# Minibinder substitutions against a CopG domain protein

The target is the ribbon-helix-helix protein CopG domain-containing protein from Cyanophyceae.

Target sequence: MTGKTLSAHVDMETSERITALSKRENRSKSQIASTAIKLCSILPPNAWSALLQLTNVASKSQWLEISQDITRVLLHHQYQLAQKRIAENIDQELLNSLETEDDILSASIKLTGNV

Starting binder and first reference: SEEEEIEAEAEVLAEARIIALVMQQIQKGIKYAKEKIEEKKAEGEEGKDEVAFNEEMLKFFEEELEEYEKGFRKRARKLLAMLRARRAQ

Modelled complex:
């Protein structure tokens, strides 16, 4: 309930990306923006200095590389959250059923579908 | 001990499952990039920068998928070797 409204001007390209993300995720632009601000707000001062410098001088190619690096980090942490639950669901009967790489793939896809 | 062997096998399988989860997310990224490319191509000149951006993201995801597939196969072969060794006892 308690909170503060923040506002910022963004360029057209960023606005279009946020609008598209809002539609794709079925979330308001405010919800999308709030998530991004929350992530950035926990960055230490040296990371903020770097980010602000990049905002001034980074090329489209550099922003692409940054996006790729962030994607890798987010995927890594998403899966660490599931790690304990995945290990708990493995028993000896499942292990005894595995004979081929395809068996292992099937078991891995099926179990991840339940995470 | 046999219990220690089974626990080690479960850990390797858990590692393979984590890799499979990453592969599934990468496949979703591939689907998204392909859809965005087609969407922005329909916009002609106005969409060309977004097409180029998403073509590079598609290439990135395809390369990442290949690397994760290699890691998955490595874990799967390790697990099979462990299982075969224990079954031979």
């Amino acid at each position: 309930m308690t909170g503060k409204t923040l506002s910022a001007h963004v360029d057209m390209e960023t606005s279009e990306r946020i609008t598209a993300l809002s539609k794709r995720e079925n979330r308001s632009k405010s919800q999308i923006a709030s998530t991004a601000i929350k992530l950035c707000s926990i960055l230490p001062p040296n990371a903020w200095s770097a980010l602000l410098q990049l905002t001034n001088v980074a090329s489209k190619s550099q922003w692409l590389e940054i996006s790729q690096d962030i994607t890798r980090v987010l995927l890594h942490h998403q899966y660490q959250l599931a790690q304990k639950r995945i290990a708990e669901n493995i028993d000896q009967e499942l292990l005894n059923s595995l004979e081929t790489e395809d068996d292992i793939l099937s078991a891995s896809i099926k179990l991840t579908g339940n995470v | 001990s046999e219990e220690e062997e089974i626990e080690a096998e479960a850990e390797v399988l858990a590692e393979a499952r984590i890799i499979a989860l990453v592969m599934q997310q990468i496949q979703k990224g591939i689907k998204y990039a392909k859809e965005k490319i087609e969407e922005k191509k329909a916009e002609g000149e106005e969409g060309k920068d977004e097409v180029a951006f998403n073509e590079e993201m598609l290439k990135f995801f395809e390369e990442e998928l290949e690397e994760y597939e290699k890691g998955f196969r490595k874990r799967a072969r390790k697990l099979l070797a462990m299982l075969r060794a224990r079954r031979a006892q």

All structures and binding effects described here come from computation, not measurement.

Trial 1. Binder Leu21 to Val shortens a helix 1 side chain that grazes target Ala82, Ile86 and Thr112. The variant's predicted affinity stays about level with the reference, so Leu21 remains. Valine rests against target Thr112 and Val115, suggesting that either hydrophobic side chain fits here.

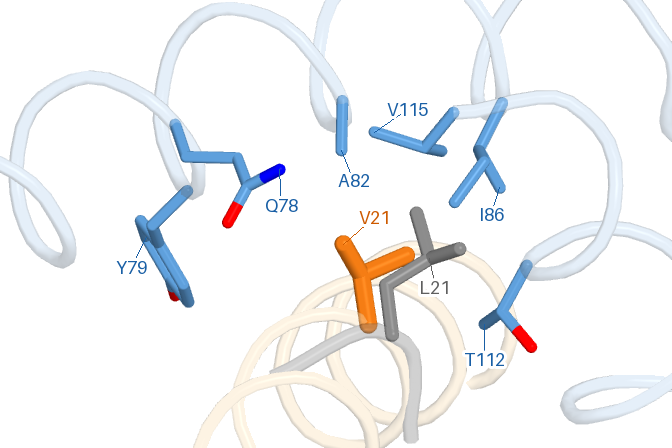
Binder Leu21 (gray) to Val (orange), with target residues in blue, including Ala82, Ile86, Thr112 and Val115. Only one of the repeated predictions is pictured each time, with dashes for its possible hydrogen bonds; the discussion ignores those that don't recur across predictions.

Trial 2. Binder Lys36 to Ile replaces a helix 1 residue in light contact with target Ala20. This binder is predicted to hold the target more tightly and becomes the reference. Isoleucine finds no lasting target partner, so contacts do not explain the gain. Removing a positive charge near target Arg24 may help.

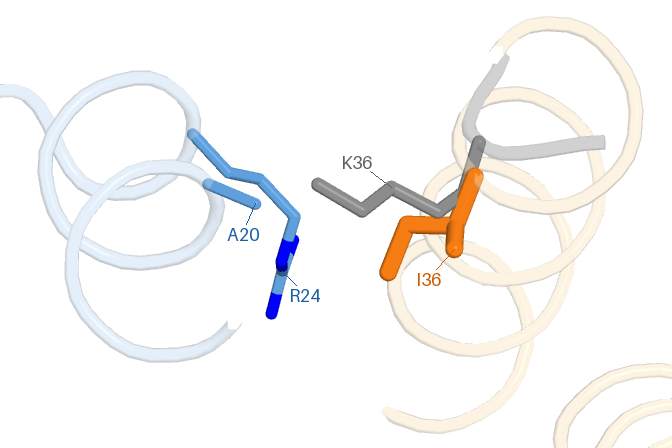
Binder Lys36 to Ile, with target Ala20 and Arg24.

Trial 3. Binder Glu56 to Lys reverses the charge of a helix 2 residue lying against target Leu64. The substitution leaves modelled binding about as it is and is dropped. Lysine meets the same leucine, probably through the hydrocarbon stem that both side chains have.

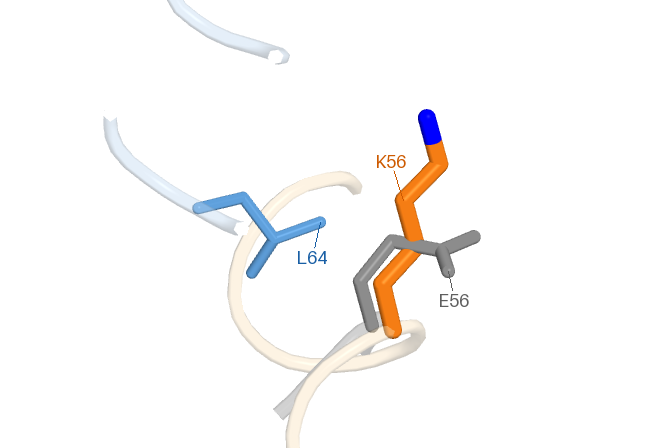
Binder Glu56 to Lys, with target Leu64.

Trial 4. Binder Ile18 to Gly removes a helix 1 side chain that sits against target Tyr79, Ala82, Gln83 and Ile86. With glycine, the binder is expected to bind more avidly, and it becomes the reference. Gly18 only skims that surface, but binder Ile19 now reaches target Tyr79, and binder Leu21 reaches target Ala82. Although glycine usually costs helix stability, losing the bulk may let its neighbours settle closer.

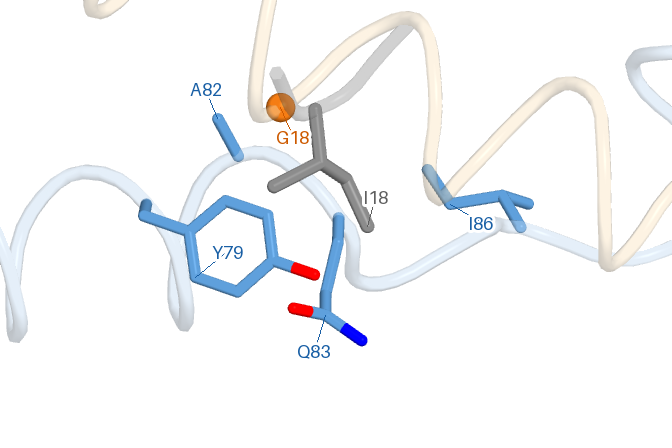
Binder Ile18 to Gly, with target Tyr79, Ala82, Gln83 and Ile86.

Trial 5. The binder takes Glu15 to His in helix 1, with Arg73 to Asp and Arg77 to Glu in helix 2. Glu15 brushes target Tyr79 and Gln83, while Arg73 grazes target Glu101 and Arg77 forms a salt bridge with it. The computed call is no real difference, and none is kept. His15 hydrogen-bonds to target Tyr79 and Gln83, while both new acids sit near the like-charged Glu101. Gains and repulsion may cancel, or each may matter little.

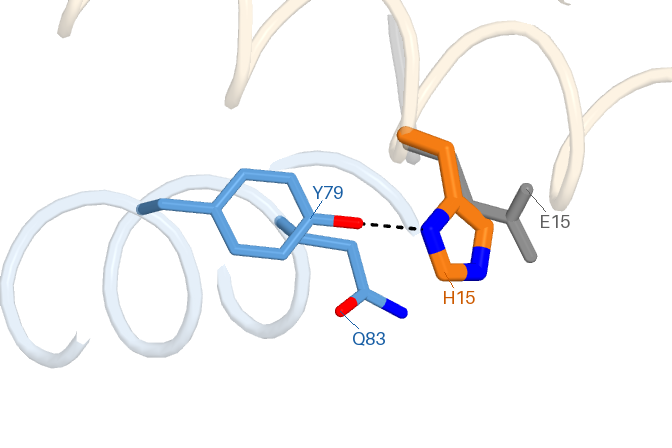
Binder Glu15 to His, with target Tyr79 and Gln83.

Trial 6. Binder Glu35 to Trp enlarges a helix 1 residue that just reaches target Arg24. Predicted affinity remains close to that of the reference, which keeps Glu35. Tryptophan lies across target Ala20, Lys23 and Arg24, but binder Glu39 loses its salt bridge to Arg24, possibly offsetting the added packing.

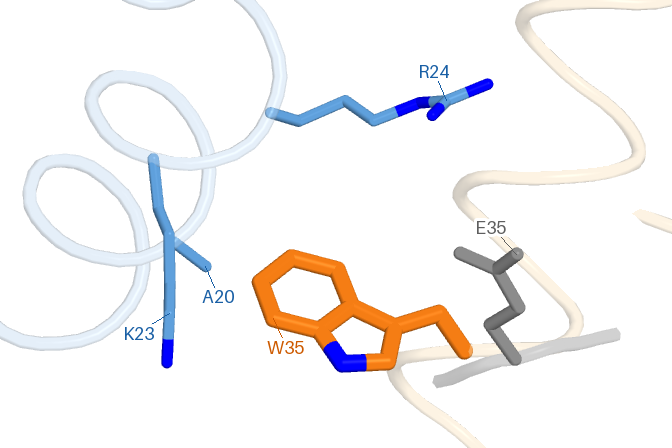
Binder Glu35 to Trp, with target Ala20, Lys23 and Arg24.

Trial 7. The binder takes Glu9 to Phe and Val22 to Ile in helix 1, with Ala76 to Val in helix 2. Glu9 contacts target Leu95, Val22 contacts target Leu75 and Tyr79, and Ala76 contacts target Ile104. This binder is predicted to hold the target more loosely and is set aside. Phe9 adds target Ile90 and Leu98, Ile22 keeps the same partners, and Val76 shifts to target Glu101. Contacts form near the binder's N terminus, but binder Leu13, Phe72 and Arg77 lose target Ile90, Ile104 and Glu101, respectively. The extra bulk may unseat the helices, though no single substitution can be blamed.

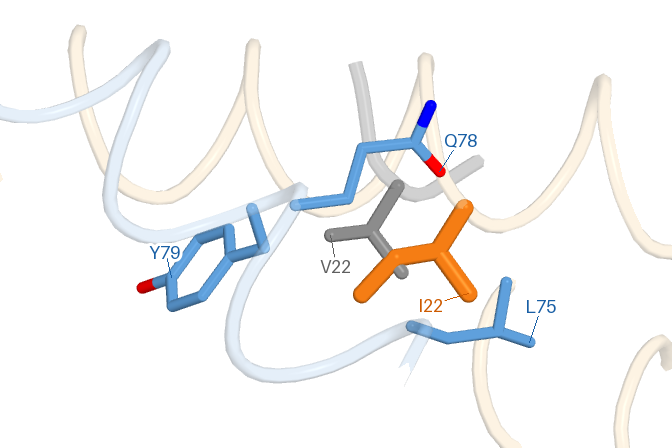
Binder Val22 to Ile, with target Leu75, Gln78 and Tyr79.

Trial 8. Binder Glu64 to Gln neutralizes a helix 2 residue that forms a salt bridge with target Arg72. The substitution leaves computed binding essentially unchanged, and Glu64 stays. Glutamine makes only glancing contact with target Arg72 and Leu75. The bridge seems to add little, as is common when water competes for the charges.

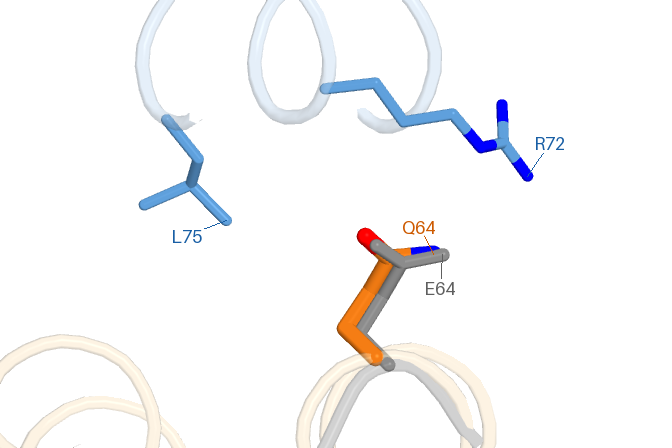
Binder Glu64 to Gln, with target Arg72 and Leu75.

Trial 9. Binder Tyr32 to Ser trims a helix 1 side chain that leans on target Arg24 and hydrogen-bonds to its backbone. With serine, the binder is expected to bind much as before, so the reference stands. Serine loses the hydrogen bond and scarcely reaches Arg24, implying that the ring is dispensable.

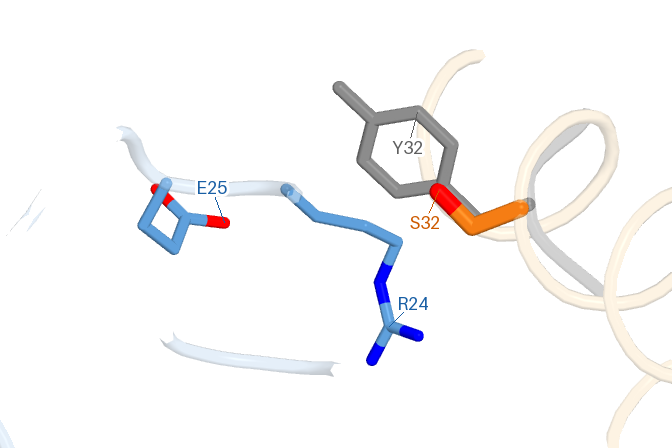
Binder Tyr32 to Ser, with target Arg24 and Glu25.

Trial 10. Binder Ala10 to Glu puts a charge where helix 1 meets target Ile90. The prediction is no appreciable difference, and Ala10 is retained. Glutamate lies along target Ile90 and Leu95, perhaps with its charged tip in water. Elsewhere, binder Arg84 gains a hydrogen bond to the backbone of target Glu99, while binder Arg86 loses one to target Asn96.

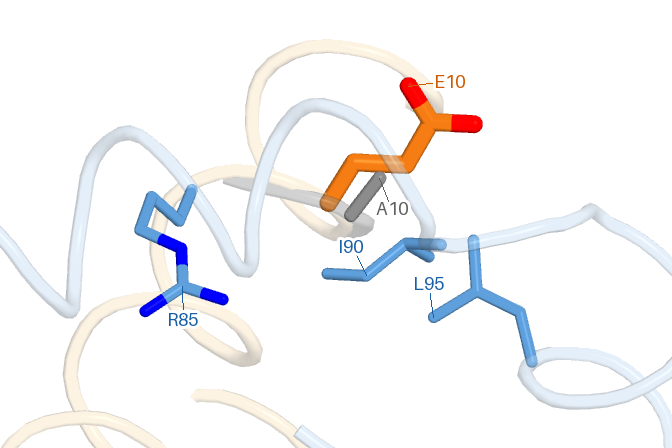
Binder Ala10 to Glu, with target Arg85, Ile90 and Leu95.

Trial 11. Binder Phe72 to Tyr adds a hydroxyl to a helix 2 ring seated on target Ile104 and Leu105. The variant's modelled affinity roughly matches the reference, so Phe72 stays. Tyrosine keeps only the Leu105 contact, suggesting some latitude in how an aromatic ring covers this patch.

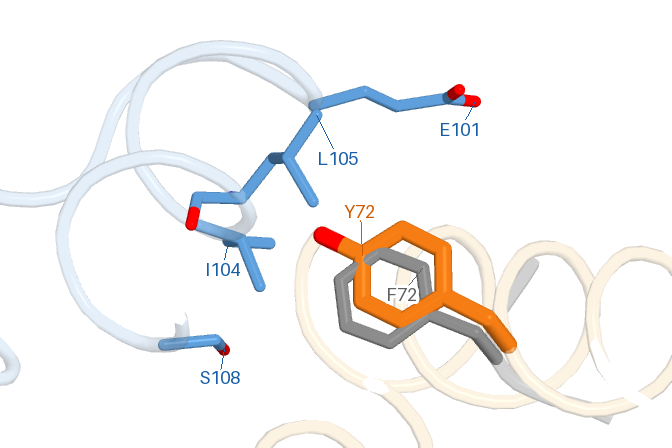
Binder Phe72 to Tyr, with target Glu101, Ile104, Leu105 and Ser108.

Trial 12. Binder Ile6 to Thr makes a residue early in helix 1, touching target Gln92, smaller and more polar. This binder is predicted to bind much like the reference and is not adopted. Threonine still meets Gln92, although binder Leu21 loses target Ala82. The polar glutamine apparently does not need a large hydrophobic partner.

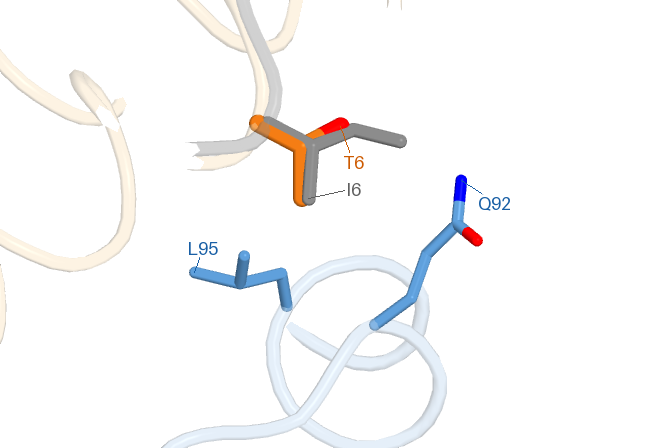
Binder Ile6 to Thr, with target Gln92 and Leu95.

Trial 13. Binder Arg17 to Ala cuts back a long, charged helix 1 side chain lying against target Ser108 and Leu111. The substitution greatly strengthens predicted binding and joins the reference. Alanine keeps both partners and adds target Ile86, while binder Leu21 loses target Ala82. A methyl group probably suits this largely nonpolar site, avoiding both crowding and the cost of burying a charge.

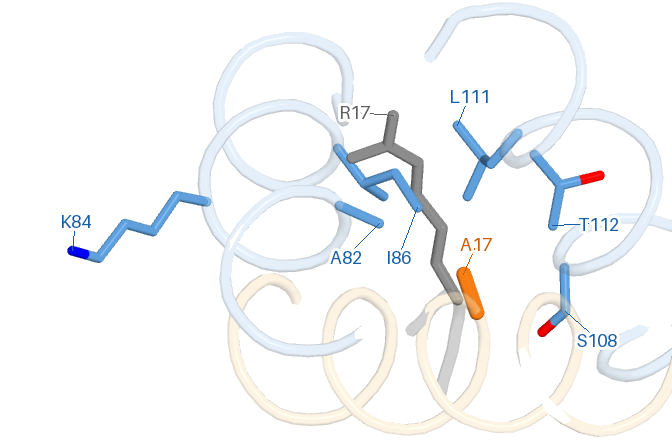
Binder Arg17 to Ala, with target residues including Ile86, Ser108 and Leu111.

Trial 14. Binder Ala14 to Ile enlarges a helix 1 residue touching target Ala87. With isoleucine, the binder is expected to bind about as before, and Ala14 remains. Isoleucine adds target Gln83, Ile86 and Ile90, and binder Ala20 gains target Ser108. However, binder Ala10, Val22 and Gln24 lose target Ile90, Leu75 and Thr112, respectively. The bulk seems to redistribute contact without improving the fit.

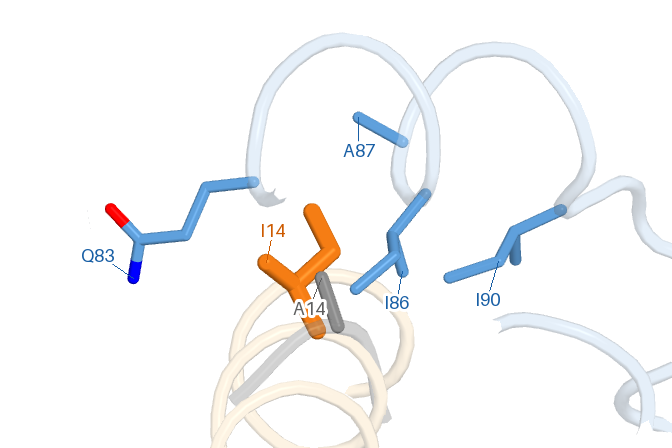
Binder Ala14 to Ile, with target Gln83, Ile86, Ala87 and Ile90.

Trial 15. Binder helix 2 takes Asp49 to Ile, Arg73 to Lys and Ala76 to Lys. Asp49 forms a salt bridge with target Lys60, Arg73 brushes target Glu101, and Ala76 touches target Ile104. The computed call is a tie, so none is carried forward. Ile49 rests against Lys60, Lys73 has no stable partner, and Lys76 still meets Ile104. Binder Phe72 loses target Ile104, and binder Leu80 loses target Glu101. These positions appear tolerant, though opposing effects could be hidden.

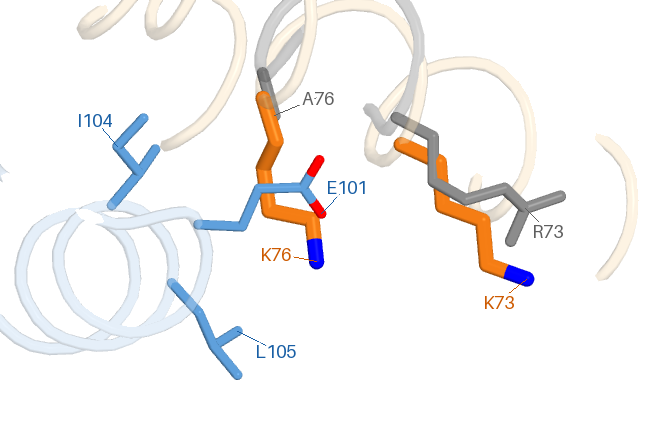
Binder Ala76 to Lys and Arg73 to Lys, with target Glu101, Ile104 and Leu105.

Trial 16. The binder takes Gln25 to Thr and Tyr32 to Asp in helix 1, with Glu56 to Gly in helix 2. The old residues contact target Gln78, Arg24 and Leu64, respectively. The variant's predicted affinity rises above the reference, and all three are kept. Thr25 touches target Leu75 and hydrogen-bonds to Gln78, Asp32 stays against Arg24 but near the like-charged target Glu25, and the Gly56 backbone hydrogen-bonds to target Gln68. Binder Leu21 gains target Val115, and binder Lys28 and Glu35 gain contacts with target Arg24. Smaller side chains may allow a closer fit, but the credit belongs to the set.

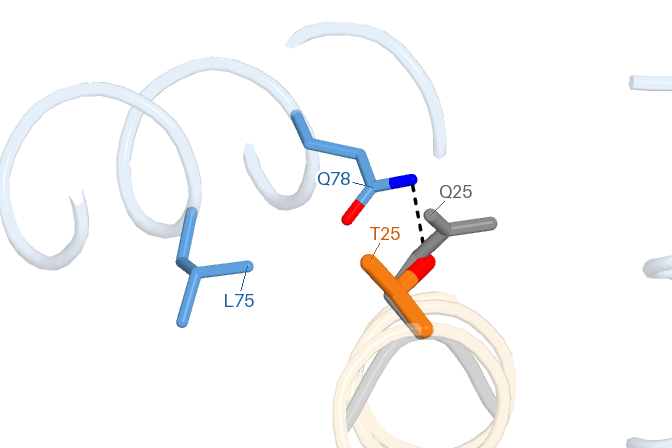
Binder Gln25 to Thr, with target Leu75 and Gln78.

The best design overall carries Arg17 to Ala, Ile18 to Gly, Gln25 to Thr, Tyr32 to Asp, Lys36 to Ile and Glu56 to Gly. It is predicted to bind far better than the start, with a confidently modelled interface.

Final sequence: SEEEEIEAEAEVLAEAAGIALVMQTIQKGIKDAKEIIEEKKAEGEEGKDEVAFNEGMLKFFEEELEEYEKGFRKRARKLLAMLRARRAQ

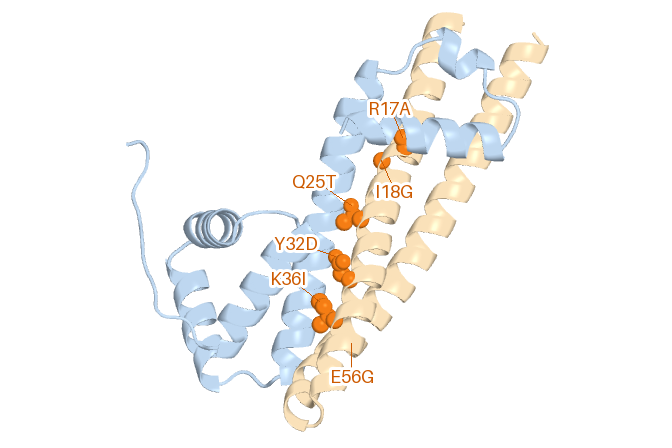
The final complex, with the target pale blue, the binder pale orange and side chains that differ from the start as orange spheres.

The predictions favor small residues where binder helix 1 crosses the target surface around Ile86: alanine at 17 above all, and glycine at 18. Hydrophobic side chains flank them, with binder Leu13 on target Ile90, Leu94 and Leu95, and binder Ile19, Val22 and Ile26 over target Leu75 and Tyr79. In helix 2, binder Phe53, Met57 and Phe60 cover the stretch from target Leu64 to Arg72, and binder Phe72, Leu79 and Leu80 surround target Ile104. Most of these hydrophobic roles are inferred from the modelled structure alone.

The predictions also favor isoleucine over lysine at binder position 36, and Thr25, Asp32 and Gly56 as a group. They argue against arginine at 17, isoleucine at 18, and enlarging 9, 22 and 76 together. Extra bulk at 14 or 35 adds local contacts but costs others, with no predicted gain in binding.